The target is an RNA-binding protein from Flavobacteriales: MSSKNEYTIKDLIQKMLKSYQIEDKVQETELRQSWEKLMGSMIDKHTVQLAIKNEKLYLKVDSPVLRQELSYGKSLIIEKVNDHYGKAVIKDVVLR

The starting binder is a nanobody, numbered sequentially along its chain: EVQLVESGGGLVQAGGSLRLSCVASGISYSLLFAAWYRQPPGNERDWVATILFGTTFYADSVKGRFTVSRDNAKNTLYLQMNSLEPEDTATYYCWDFLRNIWGQGTLVTVSS

Structure prediction before any mutation:
């Protein structure tokens, strides 16, 4: 009785953790494929790495000037990305 | 309804200059994040220049020859093209980041 309940709880926790990791990777992949359409060719070209984790969008940008300008527009980026998905997928942008 | 209208294209000899305009019509708002693209005949659309708030970025092929500027009072984006070359022949489009809309284009032809 308690042993089966403990297995079920552990299974649910593992299933949730895997689901969150898979969802982030799926969203990340879809966003990378749409990035040029959303942000334009210049930003797409200079975006070396894009990742989504825990409702944060991580962007590695190989132009220091562009990175600085993007940091001023984080709220616009968040709005643009969430509008693309029709829901709040991210709530912060981390520029590296 | 917001529309972007490009103008200022035409025929010019190599070494000449043109200034293109992109006017946002329908409702007044600034083009804070906007870009110029061009499509050479029979080719894909290529990025030319971007204005992002107060900073401009240029494709290597146009650096030093092209300059982007913005007049917020007129809701207009400009592309000053100097030292034009035949390879600059294309239909030029402006793009509004926020609304993801394009203008209809203006043709620039640079003759030898």
């Amino acid at each position: 009785m308690s042993s089966k309940n403990e297995y079920t709880i552990k299974d649910l926790i593992q299933k949730m953790l895997k689901s969150y990791q898979i969802e982030d990777k799926v969203q990340e992949t879809e966003l990378r494929q749409s990035w040029e359409k959303l942000m334009g060719s210049m930003i797409d070209k200079h975006t070396v790495q894009l990742a989504i984790k825990n409702e944060k969008l991580y962007l590695k940008v190989d132009s220091p000037v562009l990175r600085q300008e993007l940091s001023y527009g984080k709220s616009l980026i968040i709005e643009k990305v969430n509008d693309h998905y029709g829901k709040a997928v991210i709530k912060d942008v981390v520029l590296r | 309804e917001v529309q972007l209208v490009e103008s200022g294209g035409g025929l010019v000899q190599a070494g000449g200059s043109l200034r293109l305009s992109c006017v946002a019509s329908g409702i007044s708002y600034s083009l804070l994040f906007a870009a110029w693209y061009r499509q050479p005949p029979g080719n894909e659309r290529d990025w030319v220049a971007t204005i992002l708030f107060g900073t401009t970025f240029y494709a290597d092929s146009v650096k030093g020859r092209f300059t982007v500027s913005r007049d917020n009072a007129k809701n207009t984006l400009y592309l000053q093209m100097n030292s034009l070359e035949p390879e600059d022949t294309a239909t030029y489009y402006c793009w509004d980041f926020l609304r993801n809309i394009w203008g209809q284009g203006t043709l620039v032809t640079v003759s030898s």

The site is mostly helical. Along one stretch, target Ser41 hydrogen-bonds to binder Tyr37, target Met42 meets binder Trp47, Thr50 and Phe57, and target Met39 lies against Trp95 and Phe97 of the CDR3 loop. Along another, target Val65, Leu66 and Glu69 face CDR2. All structures and outcomes here come from prediction, with nothing measured at the bench. Each design is built on, and compared with, the best so far, which we call the parent.

We begin in CDR2 with T50N and F57I. Thr50 touches target Met42, and Phe57 covers Met42, Val65 and Leu66. The modelled interface deteriorates sharply, leaving no reliable pose. A more polar residue and a smaller one may cover this hydrophobic patch poorly, though either could be responsible.

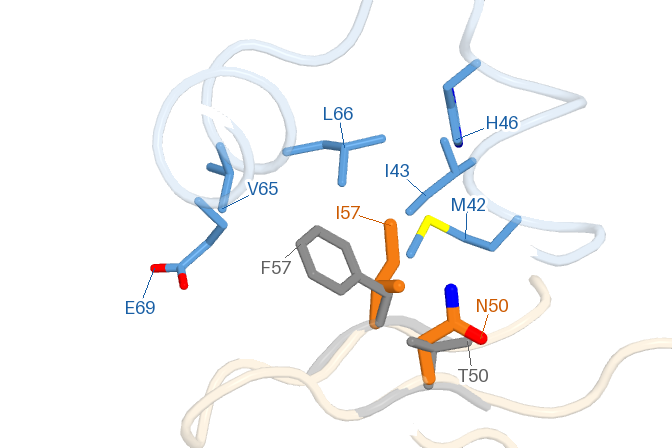
T50N and F57I overlaid on the parent's pose near Met42, Val65 and Leu66, with old side chains gray, new ones orange and target residues blue. These views use one predicted model apiece and draw its polar contacts as dashes; the text goes by what most predictions agree on, which may be fewer bonds.

Next is Y29S, in CDR1, where Tyr29 has no consistent contact with the target. This design ranks far better and becomes the parent. Ser29 makes no steady contact either, but the backbones of binder Phe53 and Gly54 now hydrogen-bond to target Glu69. The effect seems indirect: removing the ring may let the neighbouring loop settle.

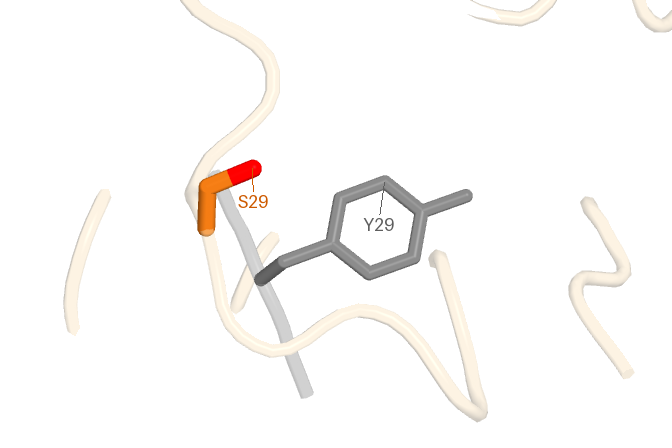
Y29S, with no target residue near enough to draw.

Now take T55N with F97I. Thr55 touches target Val65 and hydrogen-bonds to Glu69, while Phe97 rests on target Met39 and Lys80, with a backbone hydrogen bond to the lysine. The design underperforms badly in silico and has no dependable placement. Isoleucine may lack the ring's reach, but both loops have changed.

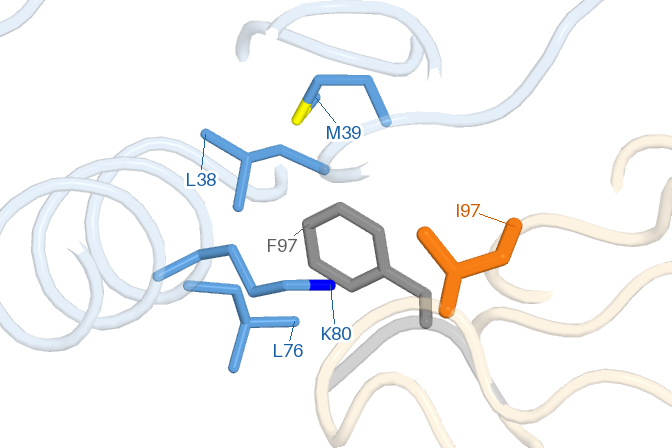
F97I overlaid on the parent's pose, beside target Leu38, Met39, Leu76 and Lys80.

F33Y and F53D alter two rings. Phe33, in CDR1, touches target Ile43, and Phe53 lies against target Tyr72, Gly73 and Leu76. We expect a much weaker binder, and the model cannot place it with confidence. Aspartate would bring negative charge to a nonpolar surface near target Glu69, a plausible cause.

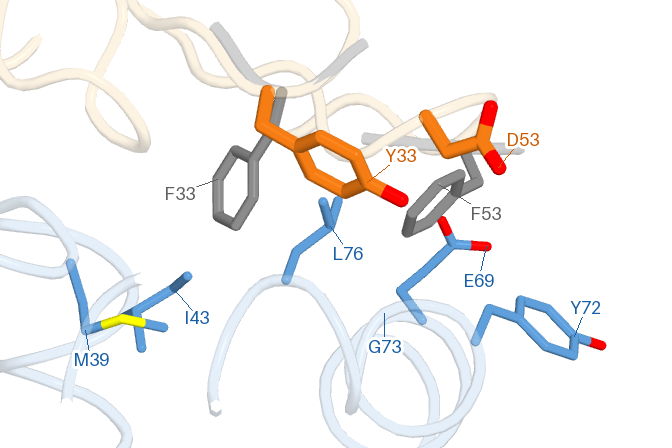
F33Y and F53D overlaid on the parent's pose, near target Ile43, Glu69, Tyr72 and Leu76.

With F33G and T55I, we remove the ring touching target Ile43 and the hydroxyl bonded to target Glu69. The modelled interaction gets much weaker, and the pose is uncertain. Glycine could leave a cavity and loosen CDR1, although this pair cannot separate the effects.

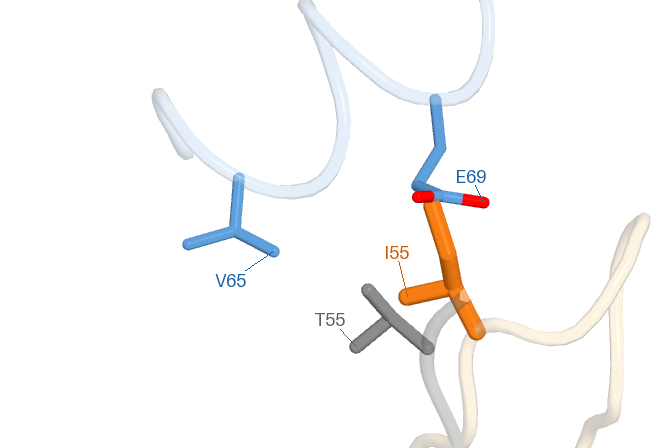
T55I overlaid on the parent's pose, by target Val65 and Glu69.

F53W and T55Y enlarge the residues facing target Tyr72 and Val65, respectively, on either side of Glu69. This design ranks far worse, with no trustworthy complex. Perhaps the loop, as it sits here, cannot accommodate the added bulk.

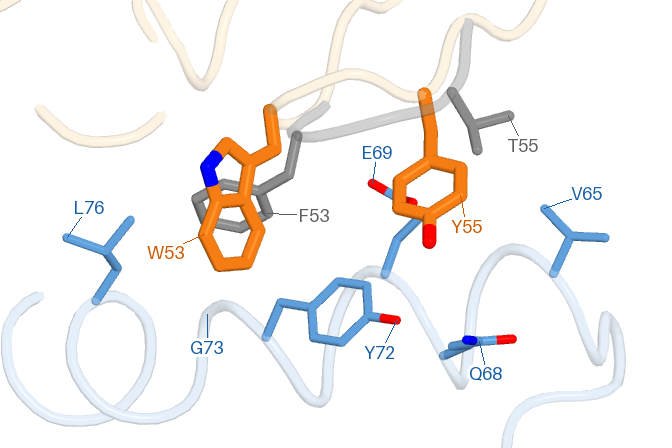
F53W and T55Y overlaid on the parent's pose, near target Val65, Glu69 and Tyr72.

Consider F53L with G54N. Both original residues bond to target Glu69 through their backbones, and Phe53 also spans Tyr72, Gly73 and Leu76. The modelled interface deteriorates. Asn54 adds a side-chain hydrogen bond to Glu69, and binder Leu98 reaches Leu76, but Leu53 retains only Tyr72 of its packing partners, and binder Tyr37 stops packing on target Ser41. The lost coverage may outweigh the new bond.

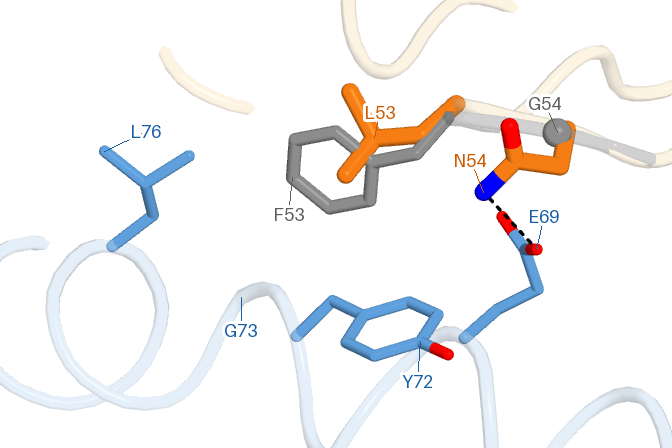
F53L and G54N beside target Glu69, Tyr72, Gly73 and Leu76.

T55I returns, now with F97W, changing the residue against target Val65 and Glu69 and the one against Met39 and Lys80. The ranking is essentially unchanged, so the parent stays. Trp97 keeps the old contacts, reaches target Leu76 and hydrogen-bonds to the backbone of Leu38. Ile55 preserves the packing, but binder positions 53, 54 and 55 lose their hydrogen bonds to Glu69. Gains and losses may cancel. Since Ile55 is tolerated here, F33G becomes the likelier culprit in the earlier pair.

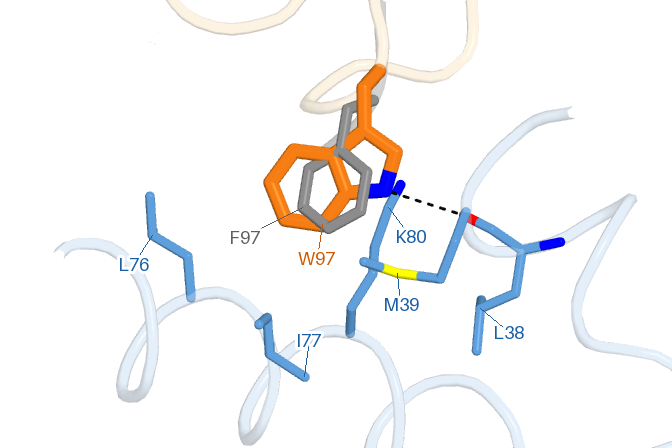
F97W among target Leu38, Met39, Leu76 and Lys80.

Here is F53W alone, replacing the ring on target Tyr72, Gly73 and Leu76. It falls far behind the parent in silico, without a credible pose. In this background, the larger indole may not fit against the helix.

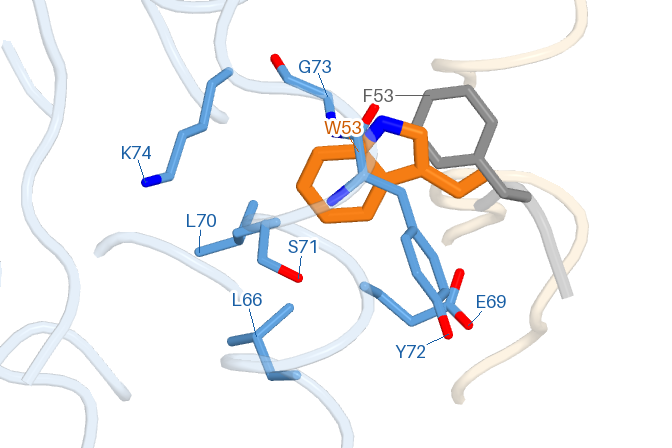
F53W overlaid on the parent's pose, near target Glu69, Tyr72 and Gly73.

Another single replacement, F57Y, adds a hydroxyl to the ring covering target Met42, Val65 and Leu66. The modelled interaction becomes far weaker, and no pose is convincing. This hydrophobic patch probably has little room for a hydroxyl, or no suitable partner for it.

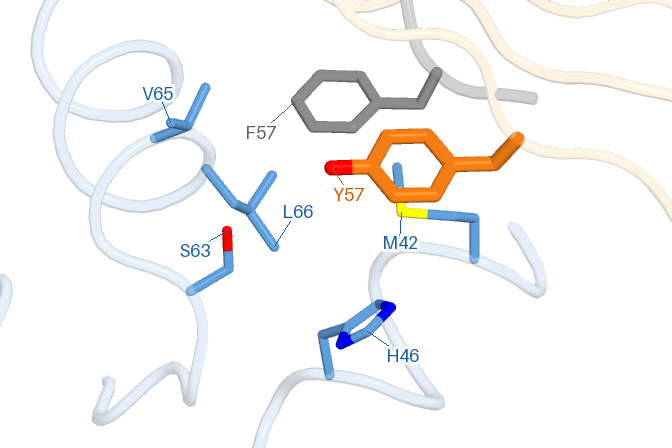
F57Y beside target Met42, Val65 and Leu66.

F33L and F57D change the ring on target Ile43 and the ring on Met42, Val65 and Leu66. This is expected to be a far weaker binder, and its placement is unresolved. Burying a carboxylate against nonpolar residues is costly, so Asp57 is the natural suspect.

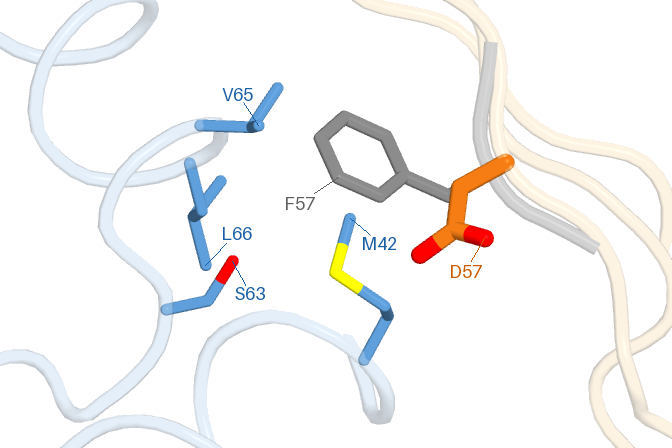
F57D overlaid on the parent's pose, by target Met42, Val65 and Leu66.

We move to the edges with S30R and N100D. Ser30, in CDR1, has no stable target contact, and Asn100, in CDR3, just brushes target Lys37 and Lys80. The design ranks much worse. Arg30 finds no steady partner, and Asp100 only grazes Lys80, despite their opposite charges. Binder Leu98 gains target Leu76, while Phe53 loses its backbone bond to Glu69. These small shifts hardly explain so large a drop.

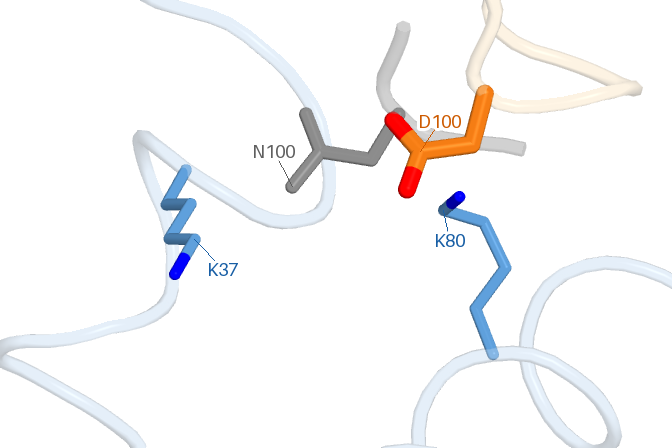
N100D beside target Lys37 and Lys80.

F33Y and F53Y add hydroxyls to the rings touching target Ile43 and the Tyr72 region. The design underperforms in silico. Tyr33 keeps Ile43 and hydrogen-bonds to the backbone of target Met39, but Tyr53 gives up the old packing and scarcely reaches Glu69. Binder Gly54 loses its bond to Glu69, and CDR3 contacts rearrange. The loosening of CDR2 seems the likeliest cost.

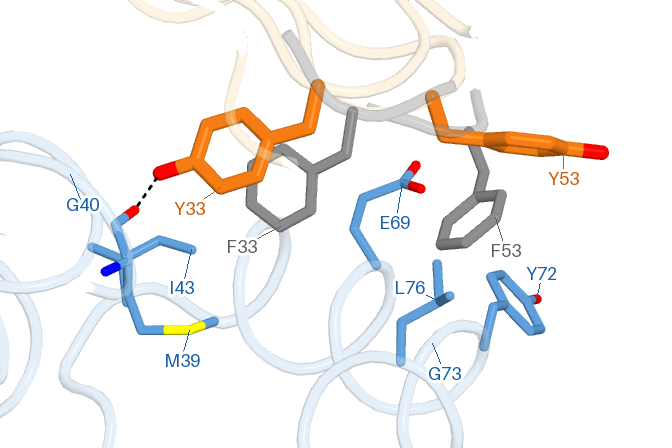
F33Y and F53Y near target Met39, Ile43, Glu69 and Tyr72.

Then come F53L and N100R, replacing the ring over target Tyr72, Gly73 and Leu76 and the amide near Lys37 and Lys80. The modelled interface deteriorates severely, and the pose cannot be trusted. Leucine covered less surface earlier, and arginine may add repulsion from the lysines.

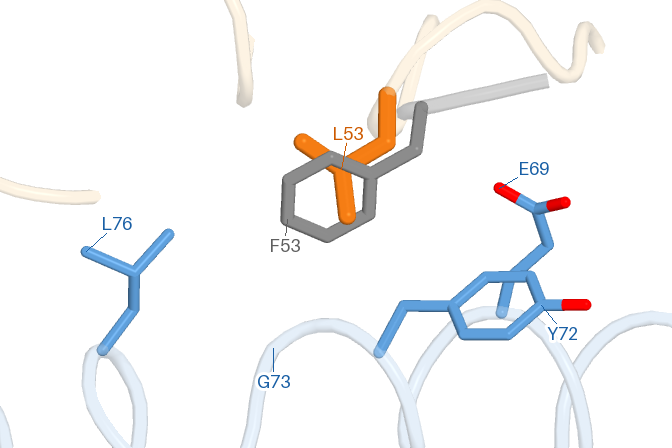
F53L overlaid on the parent's pose, near target Glu69, Tyr72, Gly73 and Leu76.

L52I and T55S are chemically conservative. Leu52 and Thr55 both touch target Glu69, and Thr55 also meets Val65. The design ranks far worse, with no secure placement. Moving a branch point and removing a methyl group might disturb the shape of CDR2, but we have no contacts to confirm that.

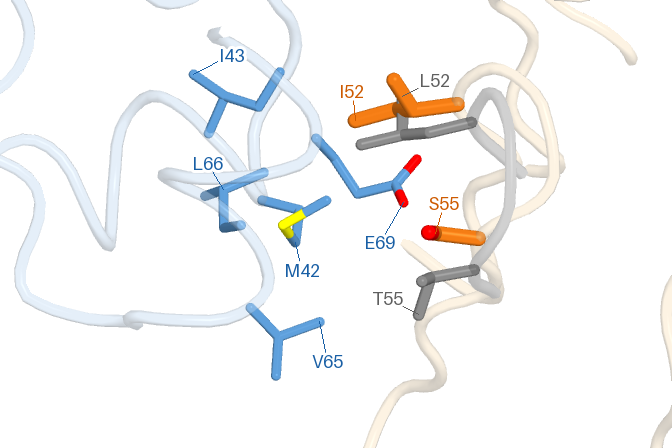
L52I and T55S overlaid on the parent's pose, near target Val65 and Glu69.

F53M and N100Y put a flexible chain where a ring met target Tyr72, Gly73 and Leu76, and a ring where an amide skimmed the two lysines. The predicted interaction is much weaker, and the complex is poorly defined. Methionine may be a poor substitute for a flat face, or tyrosine may crowd the edge.

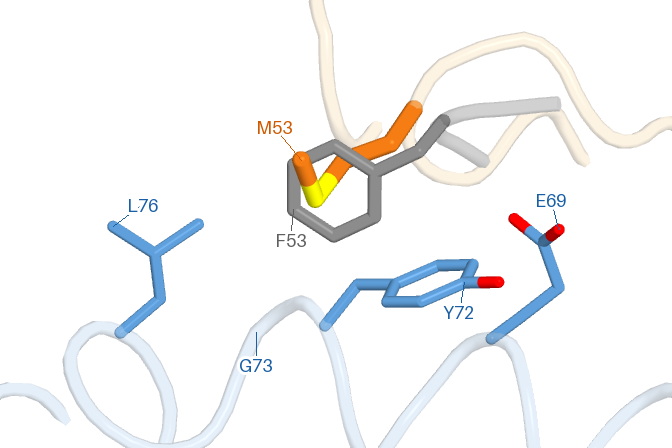
F53M overlaid on the parent's pose, beside target Glu69, Tyr72, Gly73 and Leu76.

Now G54S and N100T. Gly54 bonds to target Glu69 through its backbone, and Asn100 only lightly touches Lys37 and Lys80. The modelled interface improves, and this becomes the parent. Ser54 keeps the backbone bond and adds a side-chain bond to Glu69, while Thr100 packs against Lys37 and hydrogen-bonds to Lys80. Binder Thr55 loses Val65 and its Glu69 bond, and Tyr37 loses its packing on target Ser41. Small hydroxyl groups appear to suit these charged partners, though we cannot divide the credit.

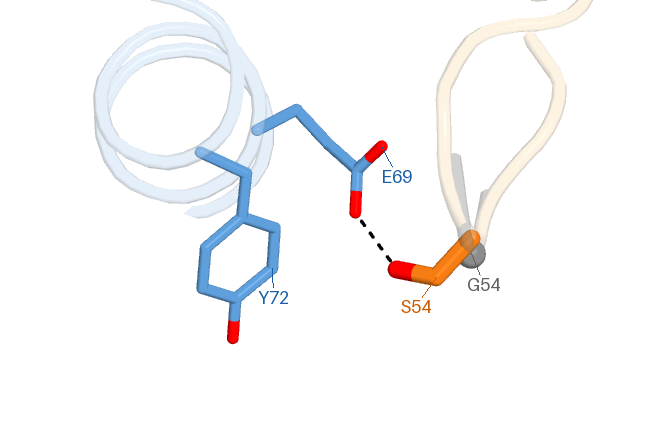
G54S beside target Glu69 and Tyr72.

On this parent we try F33L and F53W. Phe33 now has no steady target contact, and Phe53 packs only against target Tyr72, while keeping its backbone bond to Glu69. The design outperforms the parent in silico and is carried forward. Trp53 retains that bond and spreads over Glu69, Tyr72, Gly73 and Leu76. Leu33 grazes Leu76, and binder Tyr37 regains its packing on Ser41. Since F53W alone ranked far worse earlier, context seems decisive: the smaller Leu33, the replacements at 54 and 100, or both may let the indole fit.

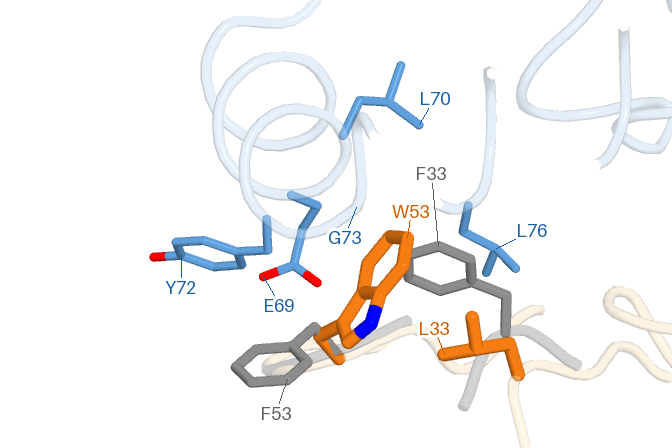
F33L and F53W near target Glu69, Tyr72, Gly73 and Leu76.

That design is the best overall. It carries Y29S, F33L, F53W, G54S and N100T, has a confidently predicted interface, and ranks far better than the start: EVQLVESGGGLVQAGGSLRLSCVASGISSSLLLAAWYRQPPGNERDWVATILWSTTFYADSVKGRFTVSRDNAKNTLYLQMNSLEPEDTATYYCWDFLRTIWGQGTLVTVSS

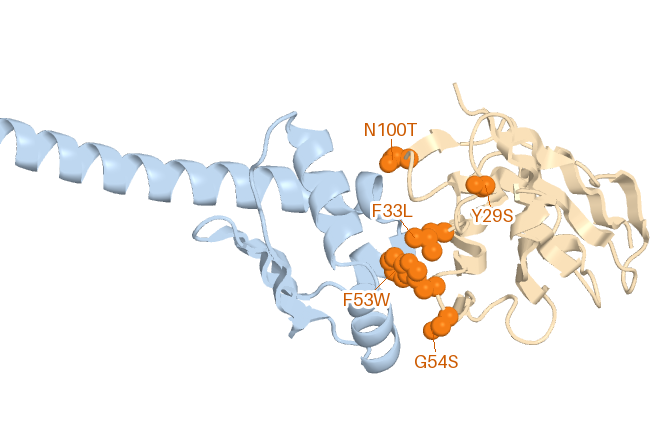
The final complex, with the target pale blue, the binder pale orange and the changed side chains as orange spheres.

So what does this target want? The predictions favor broad nonpolar coverage, edged with small hydrogen-bonding groups. On the binder, that means phenylalanine at 57 for target Met42, Val65 and Leu66, and an aromatic at 97 for Met39 and Lys80. Position 53 needs a hydrophobic ring against Tyr72, Gly73 and Leu76, with tryptophan favored only in the company of Leu33, Ser54 and Thr100. Binder Tyr37, Trp47 and Trp95 hold the target stretch around Ser41 and Met39, though they were never varied.

The predictions also favor CDR2 backbone bonds to target Glu69, serine at 54 beside them, threonine at 100 by the target lysines, and serine over tyrosine at 29, away from the contact surface. They argue against tyrosine or aspartate at 53 and 57, smaller aliphatic residues in place of those rings, glycine at 33 and charge at 100, although most of these warnings come from paired replacements.